# Design review: a minibinder against a Bacillus RidA family protein

The starting design is a 70-residue minibinder with two helices and a long strand, set against a RidA family protein from Bacillus. Every structure and binding outcome described here comes from computational prediction, not from measurement.

Target sequence: MQKKFINPETLPPTFGYSHVVEISNAKRTIYISGQVAINTNGQIVGVGDLATQMQQVFENIKSALETLELQFNDVVKLTFFLTDIPQMAIVRDIRDQYIDTKNPPASSAVAN

Starting design: MTDEERLQLMLKQARKDIDEMAAIAPIDDPEALFEQVKGQLKRQVELLKIFPVPPSMQAWIPAPDPNANQ

Predicted complex (target, then binder):
């Protein structure tokens, strides 16, 4: 299986995502269910604190990846469901602590 | 926004994600996967009713055949 992360010079600069991700010879797809700011004890984490909430979300994804012996650079698509899109700077700051910023996944953010 | 409107926006994105991933990596039963994702998104909407749950995040990983090294 081959992965290529491509940002053509004819497209605008990105902010921590790739414009194009090309995959060849993949044999399956792994889906990690949507993670929320709930820790392993079932406790809600970071009420009213988006940065703390995002840290817990990414730690949950990291734990799922580790169980599969995968890393964040194996992820090709992240989909964010946010209640407050104007706070994306906070989301991006936390995200960049986890993803491979040289070869970031494609991303979608949906206001909900 | 109503809870139903919120859910429909999330379902629209989930369908798009499944279609995009199916184009680059095999999915054994895309409709079964969509039903699982729908169940997850319904639970997320219910959580928003009881605490202001901020972002949730889904991740998609294409993978090689798990038996390729046998």
């Amino acid at each position: 299986m081959q992965k290529k992360f491509i940002n053509p010079e004819t497209l605008p600069p990105t902010f921590g995502y790739s414009h194009v991700v090309e995959i060849s010879n993949a044999k399956r797809t792994i889906y990690i269910s949507g993670q929320v700011a709930i820790n392993t004890n079932g406790q809600i984490v970071g009420v009213g604190d988006l940065a703390t909430q995002m840290q817990q979300v990414f730690e949950n994804i990291k734990s799922a990846l580790e169980t599969l012996e995968l890393q964040f650079n194996d992820v090709v698509k992240l989909t964010f469901f946010l209640t407050d899109i104007p706070q994306m700077a906070i989301v991006r700051d936390i995200r960049d602590q986890y993803i491979d910023t040289k070869n970031p996944p494609a991303s979608s953010a949906v206001a909900n | 926004m109503t809870d139903e409107e919120r859910l429909q926006l999330m379902l629209k994105q989930a369908r798009k994600d499944i279609d995009e991933m199916a184009a680059i990596a095999p999915i054994d039963d895309p409709e079964a996967l969509f039903e699982q994702v729908k169940g997850q998104l319904k639970r997320q909407v219910e959580l928003l009713k009881i605490f202001p749950v901020p972002p949730s995040m889904q991740a998609w990983i294409p993978a090689p055949d798990p038996n390729a090294n046998q």

The binder's strand, residues 56 to 63, lies between two target segments, making backbone hydrogen bonds along K27 to Q35 on one side and V76 to F81 on the other. The first helix runs across the target's sheet from N112 to I23, with binder D17 and E20 forming salt bridges to target K77. The second helix rests on target Y31 and S33, and the loop after it reaches target I44 and V47. This design is the first running best.

## 1. M57W

Binder M57, early in the strand, makes a backbone hydrogen bond with target Q35 and sets its side chain among target V57, F58, I61, L78 and F80. With M57W, predicted binding weakens. The mutant cannot be placed reliably on the target, so there are no new contacts to read. The rigid indole is probably too bulky for a hydrophobic pocket that a flexible methionine can enter. M57 stays.

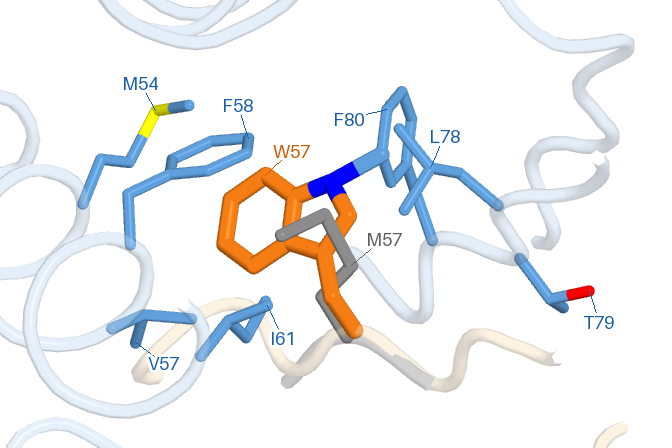
Binder M57W, with the old side chain in gray, the new one in orange and target residues including V57, F58, I61, L78 and F80 in blue. These views use one predicted model apiece and draw its polar contacts as dashes; some don't hold up in repeat predictions, and the text doesn't count them.

## 2. R6Y

Binder R6, near the start of the first helix, lies against target N112 and hydrogen bonds to its backbone. For the R6Y mutant, the computed affinity holds steady. The tyrosine hydrogen bonds to the backbone of target L82 and touches V110, A111 and N112. One set of contacts seems to replace another of similar worth, and the substitution is not kept.

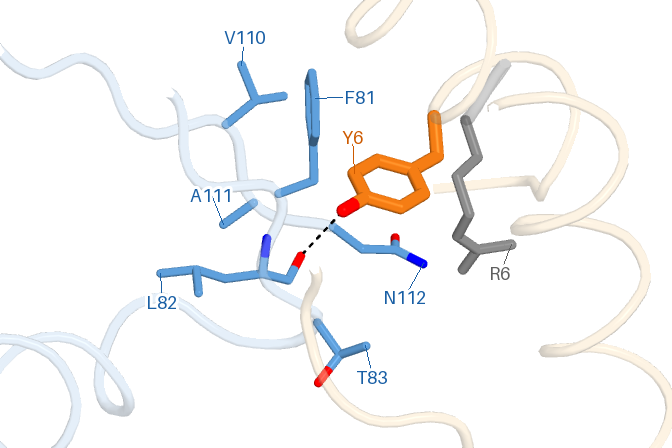
Binder R6Y beside target L82, V110, A111 and N112.

## 3. I24L

Binder I24 ends the first helix and touches target I23. Modelled binding, given I24L, stays level. Leucine meets the same target residue, which suggests that this small hydrophobic contact accepts either branching pattern in a side chain of this size. The starting design remains the running best.

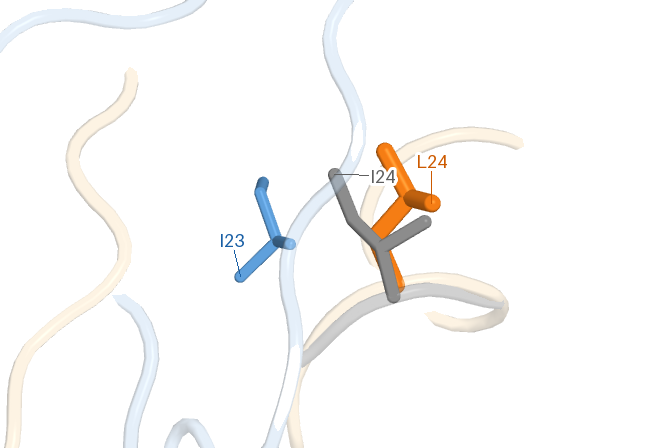
Binder I24L next to target I23.

## 4. I27R

Binder I27 sits in the loop between the helices, against target T29. With I27R, binding is predicted to weaken sharply. No dependable model of the complex emerges. One plausible reading is that a long, charged side chain cannot settle where a compact hydrophobic one holds the loop to the target's sheet. I27 is retained.

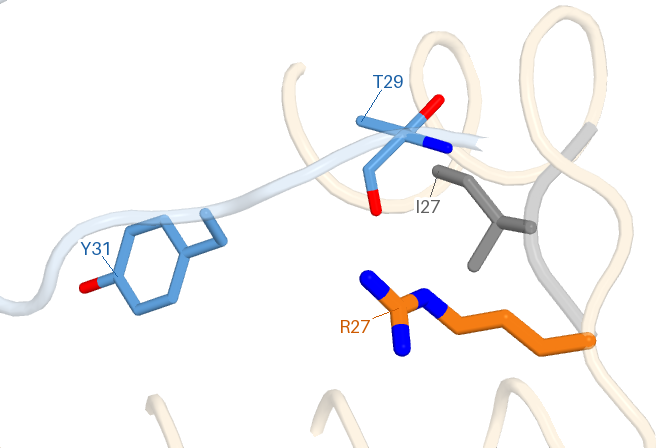
Binder I27R, laid onto the earlier design's pose, with target T29 and Y31.

## 5. Q13L/W60I

Binder Q13, in the first helix, contacts target T79, F81 and V110. Binder W60, in the strand, lies against target T29, Y31 and K77 and pairs its backbone with V76 and K77. For the Q13L/W60I mutant, the predicted affinity declines steeply, and the binder's position becomes uncertain. Losing the broad tryptophan ring could be costly, as could losing the polar glutamine, but this mutant cannot separate the two. Neither substitution goes forward.

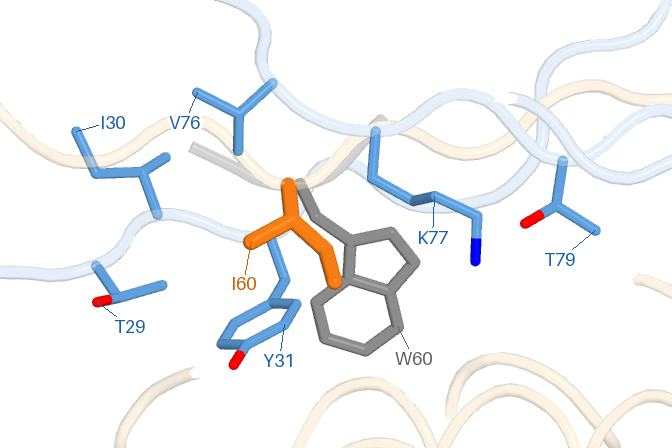
Binder W60I among target T29, Y31, V76 and K77.

## 6. P54L

Binder P54, in the loop leading into the strand, only grazes target Q53 and F81. Given P54L, computed binding to the target rises greatly. The leucine reaches target V36 and I44. Elsewhere, the backbone of binder P52 gains a hydrogen bond to target T83, binder A25 and A59 pick up target T29 and I61 respectively, and binder Q58 leaves target F81.

The likely reason is that leucine covers a hydrophobic patch beyond proline's reach, and removing the ring may also let the loop adjust. The P54L mutant becomes the running best.

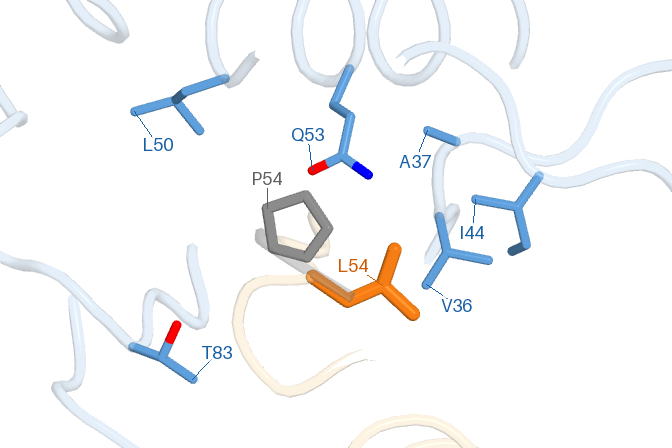
Binder P54L with target V36, I44, Q53 and T83.

## 7. A59L

Binder A59, in the middle of the strand, pairs its backbone with target I32 and points its methyl group toward target I32, I61 and V75. With A59L, modelled binding weakens greatly. The leucine keeps the backbone bond and touches target I61, V75 and L78, but no longer packs against I32. A few contacts appear elsewhere, while binder A25 and P26 lose hydrogen bonds to target T29. The space probably suits only a small side chain, so that extra bulk strains the fit even when it is hydrophobic. A59 stays.

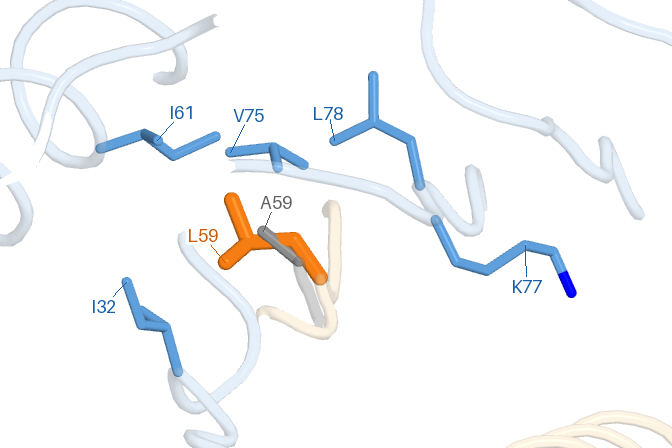
Binder A59L among target I32, I61, V75 and L78.

## 8. W60K

This mutant changes binder W60 alone, replacing the ring that spans target T29, Y31 and K77. For W60K, the expected affinity declines sharply, and the prediction settles on no trustworthy arrangement. Lysine lacks the flat aromatic surface and would bring a positive charge close to target K77. Since Q13L/W60I also fares badly, loss of the ring is a plausible common cause. The running best keeps W60.

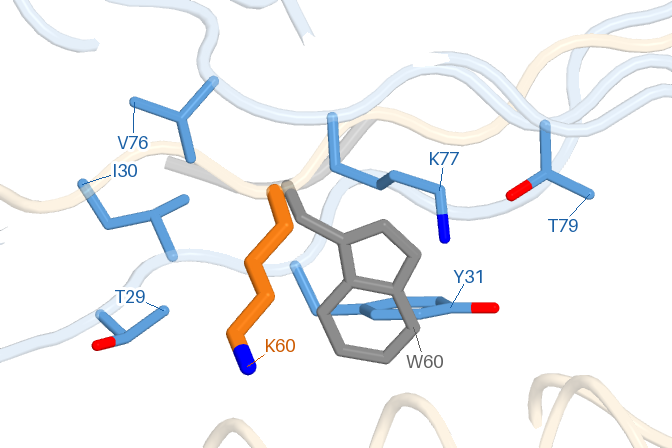
Binder W60K with target T29, Y31, V76 and K77.

## 9. Q40E

In the running best, binder Q40 of the second helix touches target S33 and G34 and hydrogen bonds to the G34 backbone. Predicted binding, given Q40E, rises. The glutamate hydrogen bonds to target Y31 and S33. Binder Q58 also regains target F81, while binder P52 loses its bond to target T83. A carboxylate accepts hydrogen bonds through both oxygens, which probably suits these two hydroxyl-bearing residues better than an amide does. Q40E joins P54L in the running best.

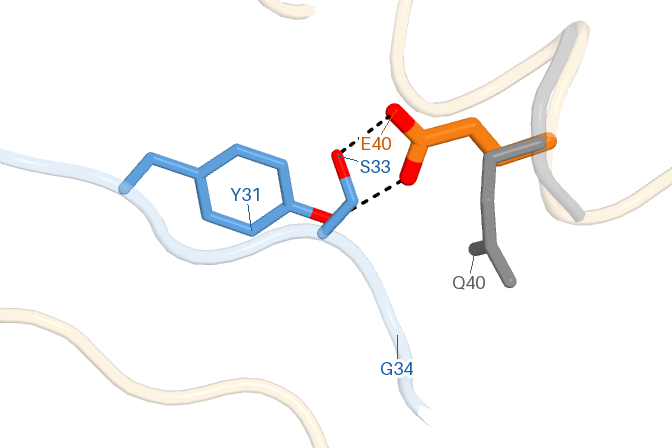
Binder Q40E beside target Y31, S33 and G34.

## 10. I61F

Binder I61, in the strand, pairs its backbone with target I30 and nestles among target I30, I32, L65, D74 and V75. With I61F, computed binding weakens severely. The phenylalanine keeps all these neighbors and adds target L68 and L70, while the binder loop at A25 and P26 shifts its contacts and loses hydrogen bonds to target T29. Touching more residues need not mean fitting better, and the ring may crowd a pocket that isoleucine already fills. The substitution is dropped.

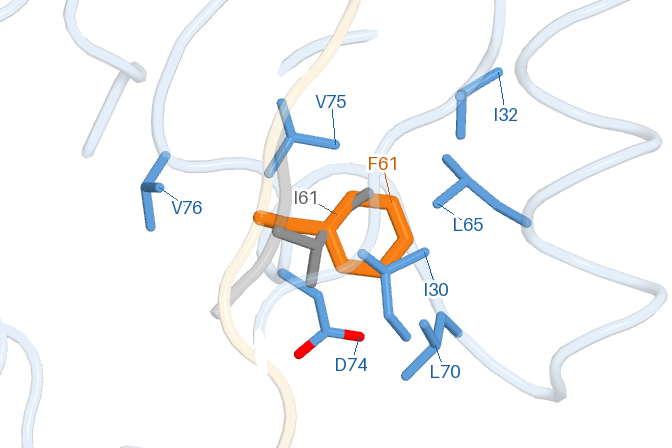
Binder I61F among target I30, I32, L65, L70, D74 and V75.

## 11. A63L

Binder A63 closes the strand, with backbone hydrogen bonds to target K27 and R28 and packing against R28 and I30. For the A63L mutant, the modelled affinity is about unchanged. Leucine makes the same contacts, so the strand's end appears to have spare room. Binder A25 and P26 lose hydrogen bonds to target T29 here too, which suggests that this loss alone does not explain the A59L and I61F results. The running best keeps A63.

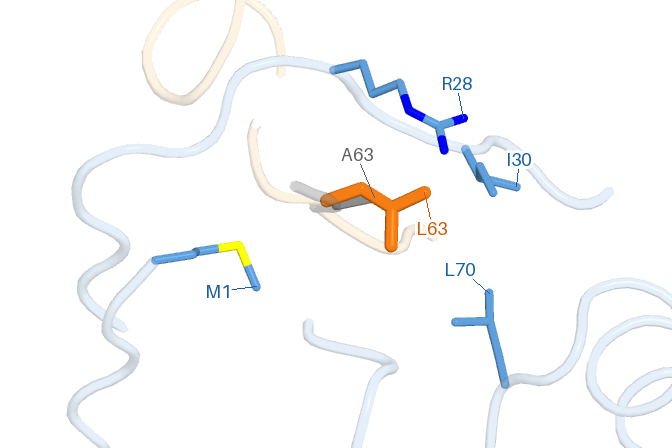
Binder A63L near target M1, R28, I30 and L70.

## 12. I24Y

Binder I24, the first helix's contact with target I23, now takes an aromatic side chain. Given I24Y, predicted binding drops. The tyrosine still touches target I23, and the only contact lost is between binder P66 and target R28, so the contacts offer no clear explanation. As leucine is tolerated, the site may prefer a medium aliphatic group to a larger, partly polar ring. I24 stays.

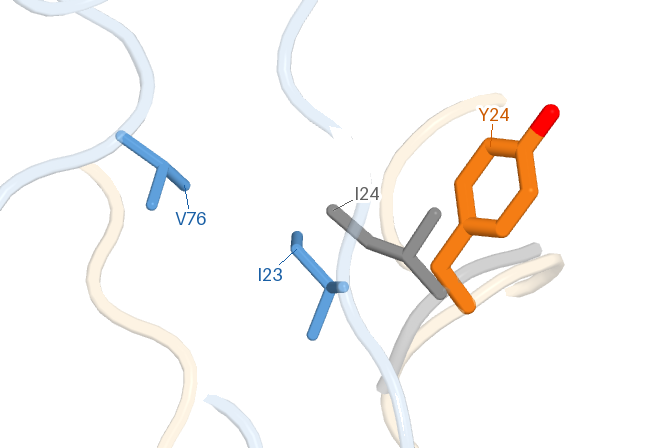
Binder I24Y with target I23 and V76.

## 13. M10V

Binder M10 extends from the first helix to target F81 and N112. With M10V, binding is computed to weaken greatly. Valine touches the same residues, so a change of partners cannot account for the loss. Its shorter side chain may cover target F81 less fully, and its beta branching is generally unfavorable in a helix. M10 is retained.

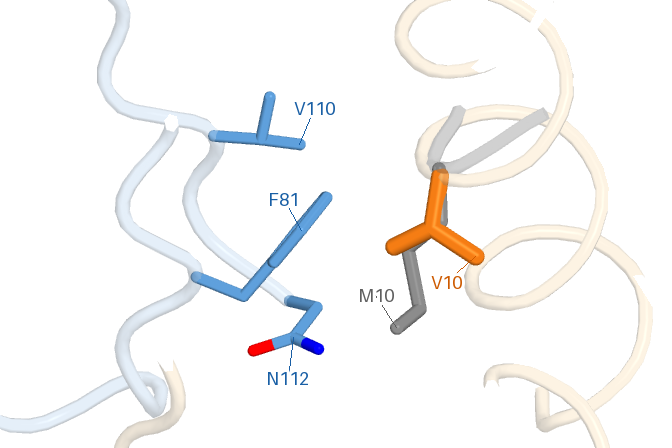
Binder M10V beside target F81, V110 and N112.

## 14. P66T

Binder P66 lies in the tail beyond the strand, against target R28. For the P66T mutant, the expected affinity holds steady. Threonine preserves that contact, suggesting that this peripheral position does not depend on the proline ring. The running best is unchanged.

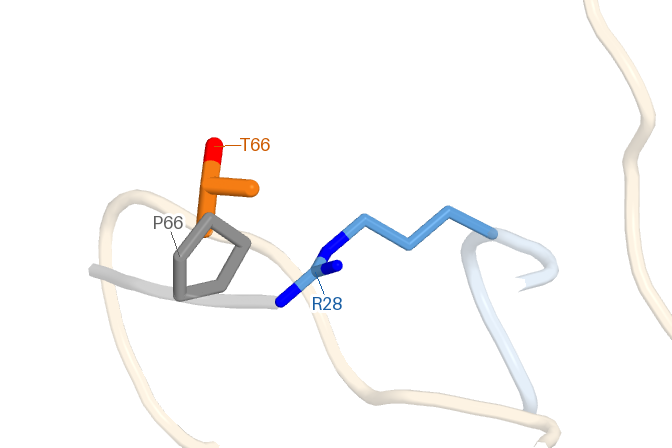
Binder P66T next to target R28.

## 15. S56M/M57V

Binder S56 opens the strand and meets the target only through backbone pairing with F81. Its neighbor M57 occupies the pocket lined by target V57, F58, I61, L78 and F80. Modelled binding, given S56M/M57V, rises.

Both positions keep their backbone hydrogen bonds. Binder M56 adds packing against target G34, V36 and F81, while binder V57 still touches target V57, I61 and F80 but no longer reaches F58 or L78. The gain could come from methionine's added hydrophobic contact, valine's preference for strands, or both, since neither substitution is tested alone. The pair enters the running best.

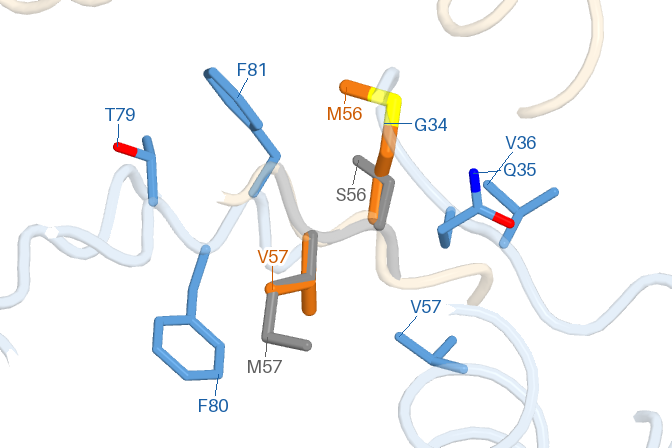
Binder S56M/M57V with target G34, Q35, V36, V57, F80 and F81.

## 16. Q13W/A59Q

Binder Q13 rests on target T79, F81 and V110, while binder A59 pairs with the backbone of target I32 and touches I32 and V75. With Q13W/A59Q, predicted binding weakens drastically, and no reliable bound structure is obtained. Glutamine would put a larger, polar group where leucine already seems too big, and tryptophan may crowd the helix against the sheet. Either could be responsible, and neither is kept.

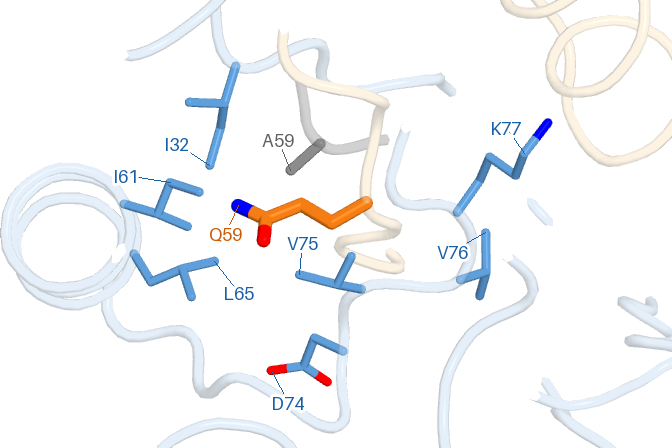
Binder A59Q, laid onto the earlier design's pose, with target I32, I61, L65 and V75.

## The best design and what the target favors

The best design overall is Q40E/P54L/S56M/M57V. It is predicted to bind far better than the starting design, and its interface is modelled with confidence.

Final design: MTDEERLQLMLKQARKDIDEMAAIAPIDDPEALFEQVKGELKRQVELLKIFPVLPMVQAWIPAPDPNANQ

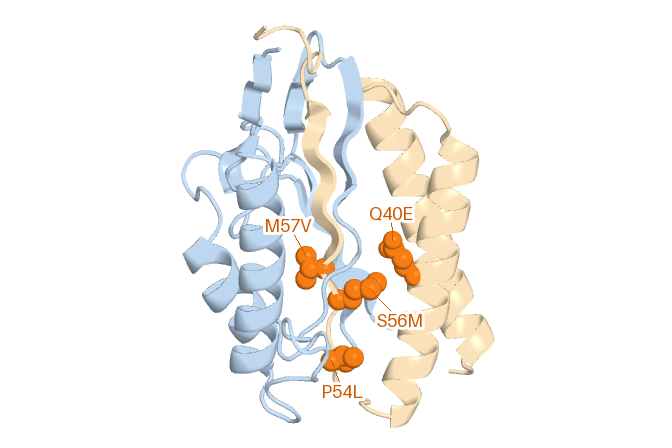
The whole final complex, with the target in pale blue, the binder in pale orange and the side chains that differ from the start as orange spheres.

The predictions favor a binder strand that pairs with the target's backbone on both sides and carries closely sized side chains: tryptophan at 60, alanine at 59 and isoleucine at 61. Binder position 57 suits a moderate, nonaromatic hydrophobic residue, and does best as valine together with methionine at 56.

Around the strand, they favor leucine at binder position 54 to cover target V36 and I44, glutamate at 40 to hydrogen bond with target Y31 and S33, methionine at 10 against target F81, and isoleucine at 27 against target T29. The salt bridges from binder D17 and E20 to target K77 persist but are untested, and binder Q13 is never changed alone. Binder positions 6, 63 and 66 accept the replacements tried, as 24 accepts leucine, without predicted gain.

In the binder, the predictions argue against added bulk at 57, 59 and 61, positive charge at 27 and 60, tyrosine at 24 and valine at 10. Extra hydrophobic surface appears most useful just ahead of the strand, where it can reach an uncovered patch of the target.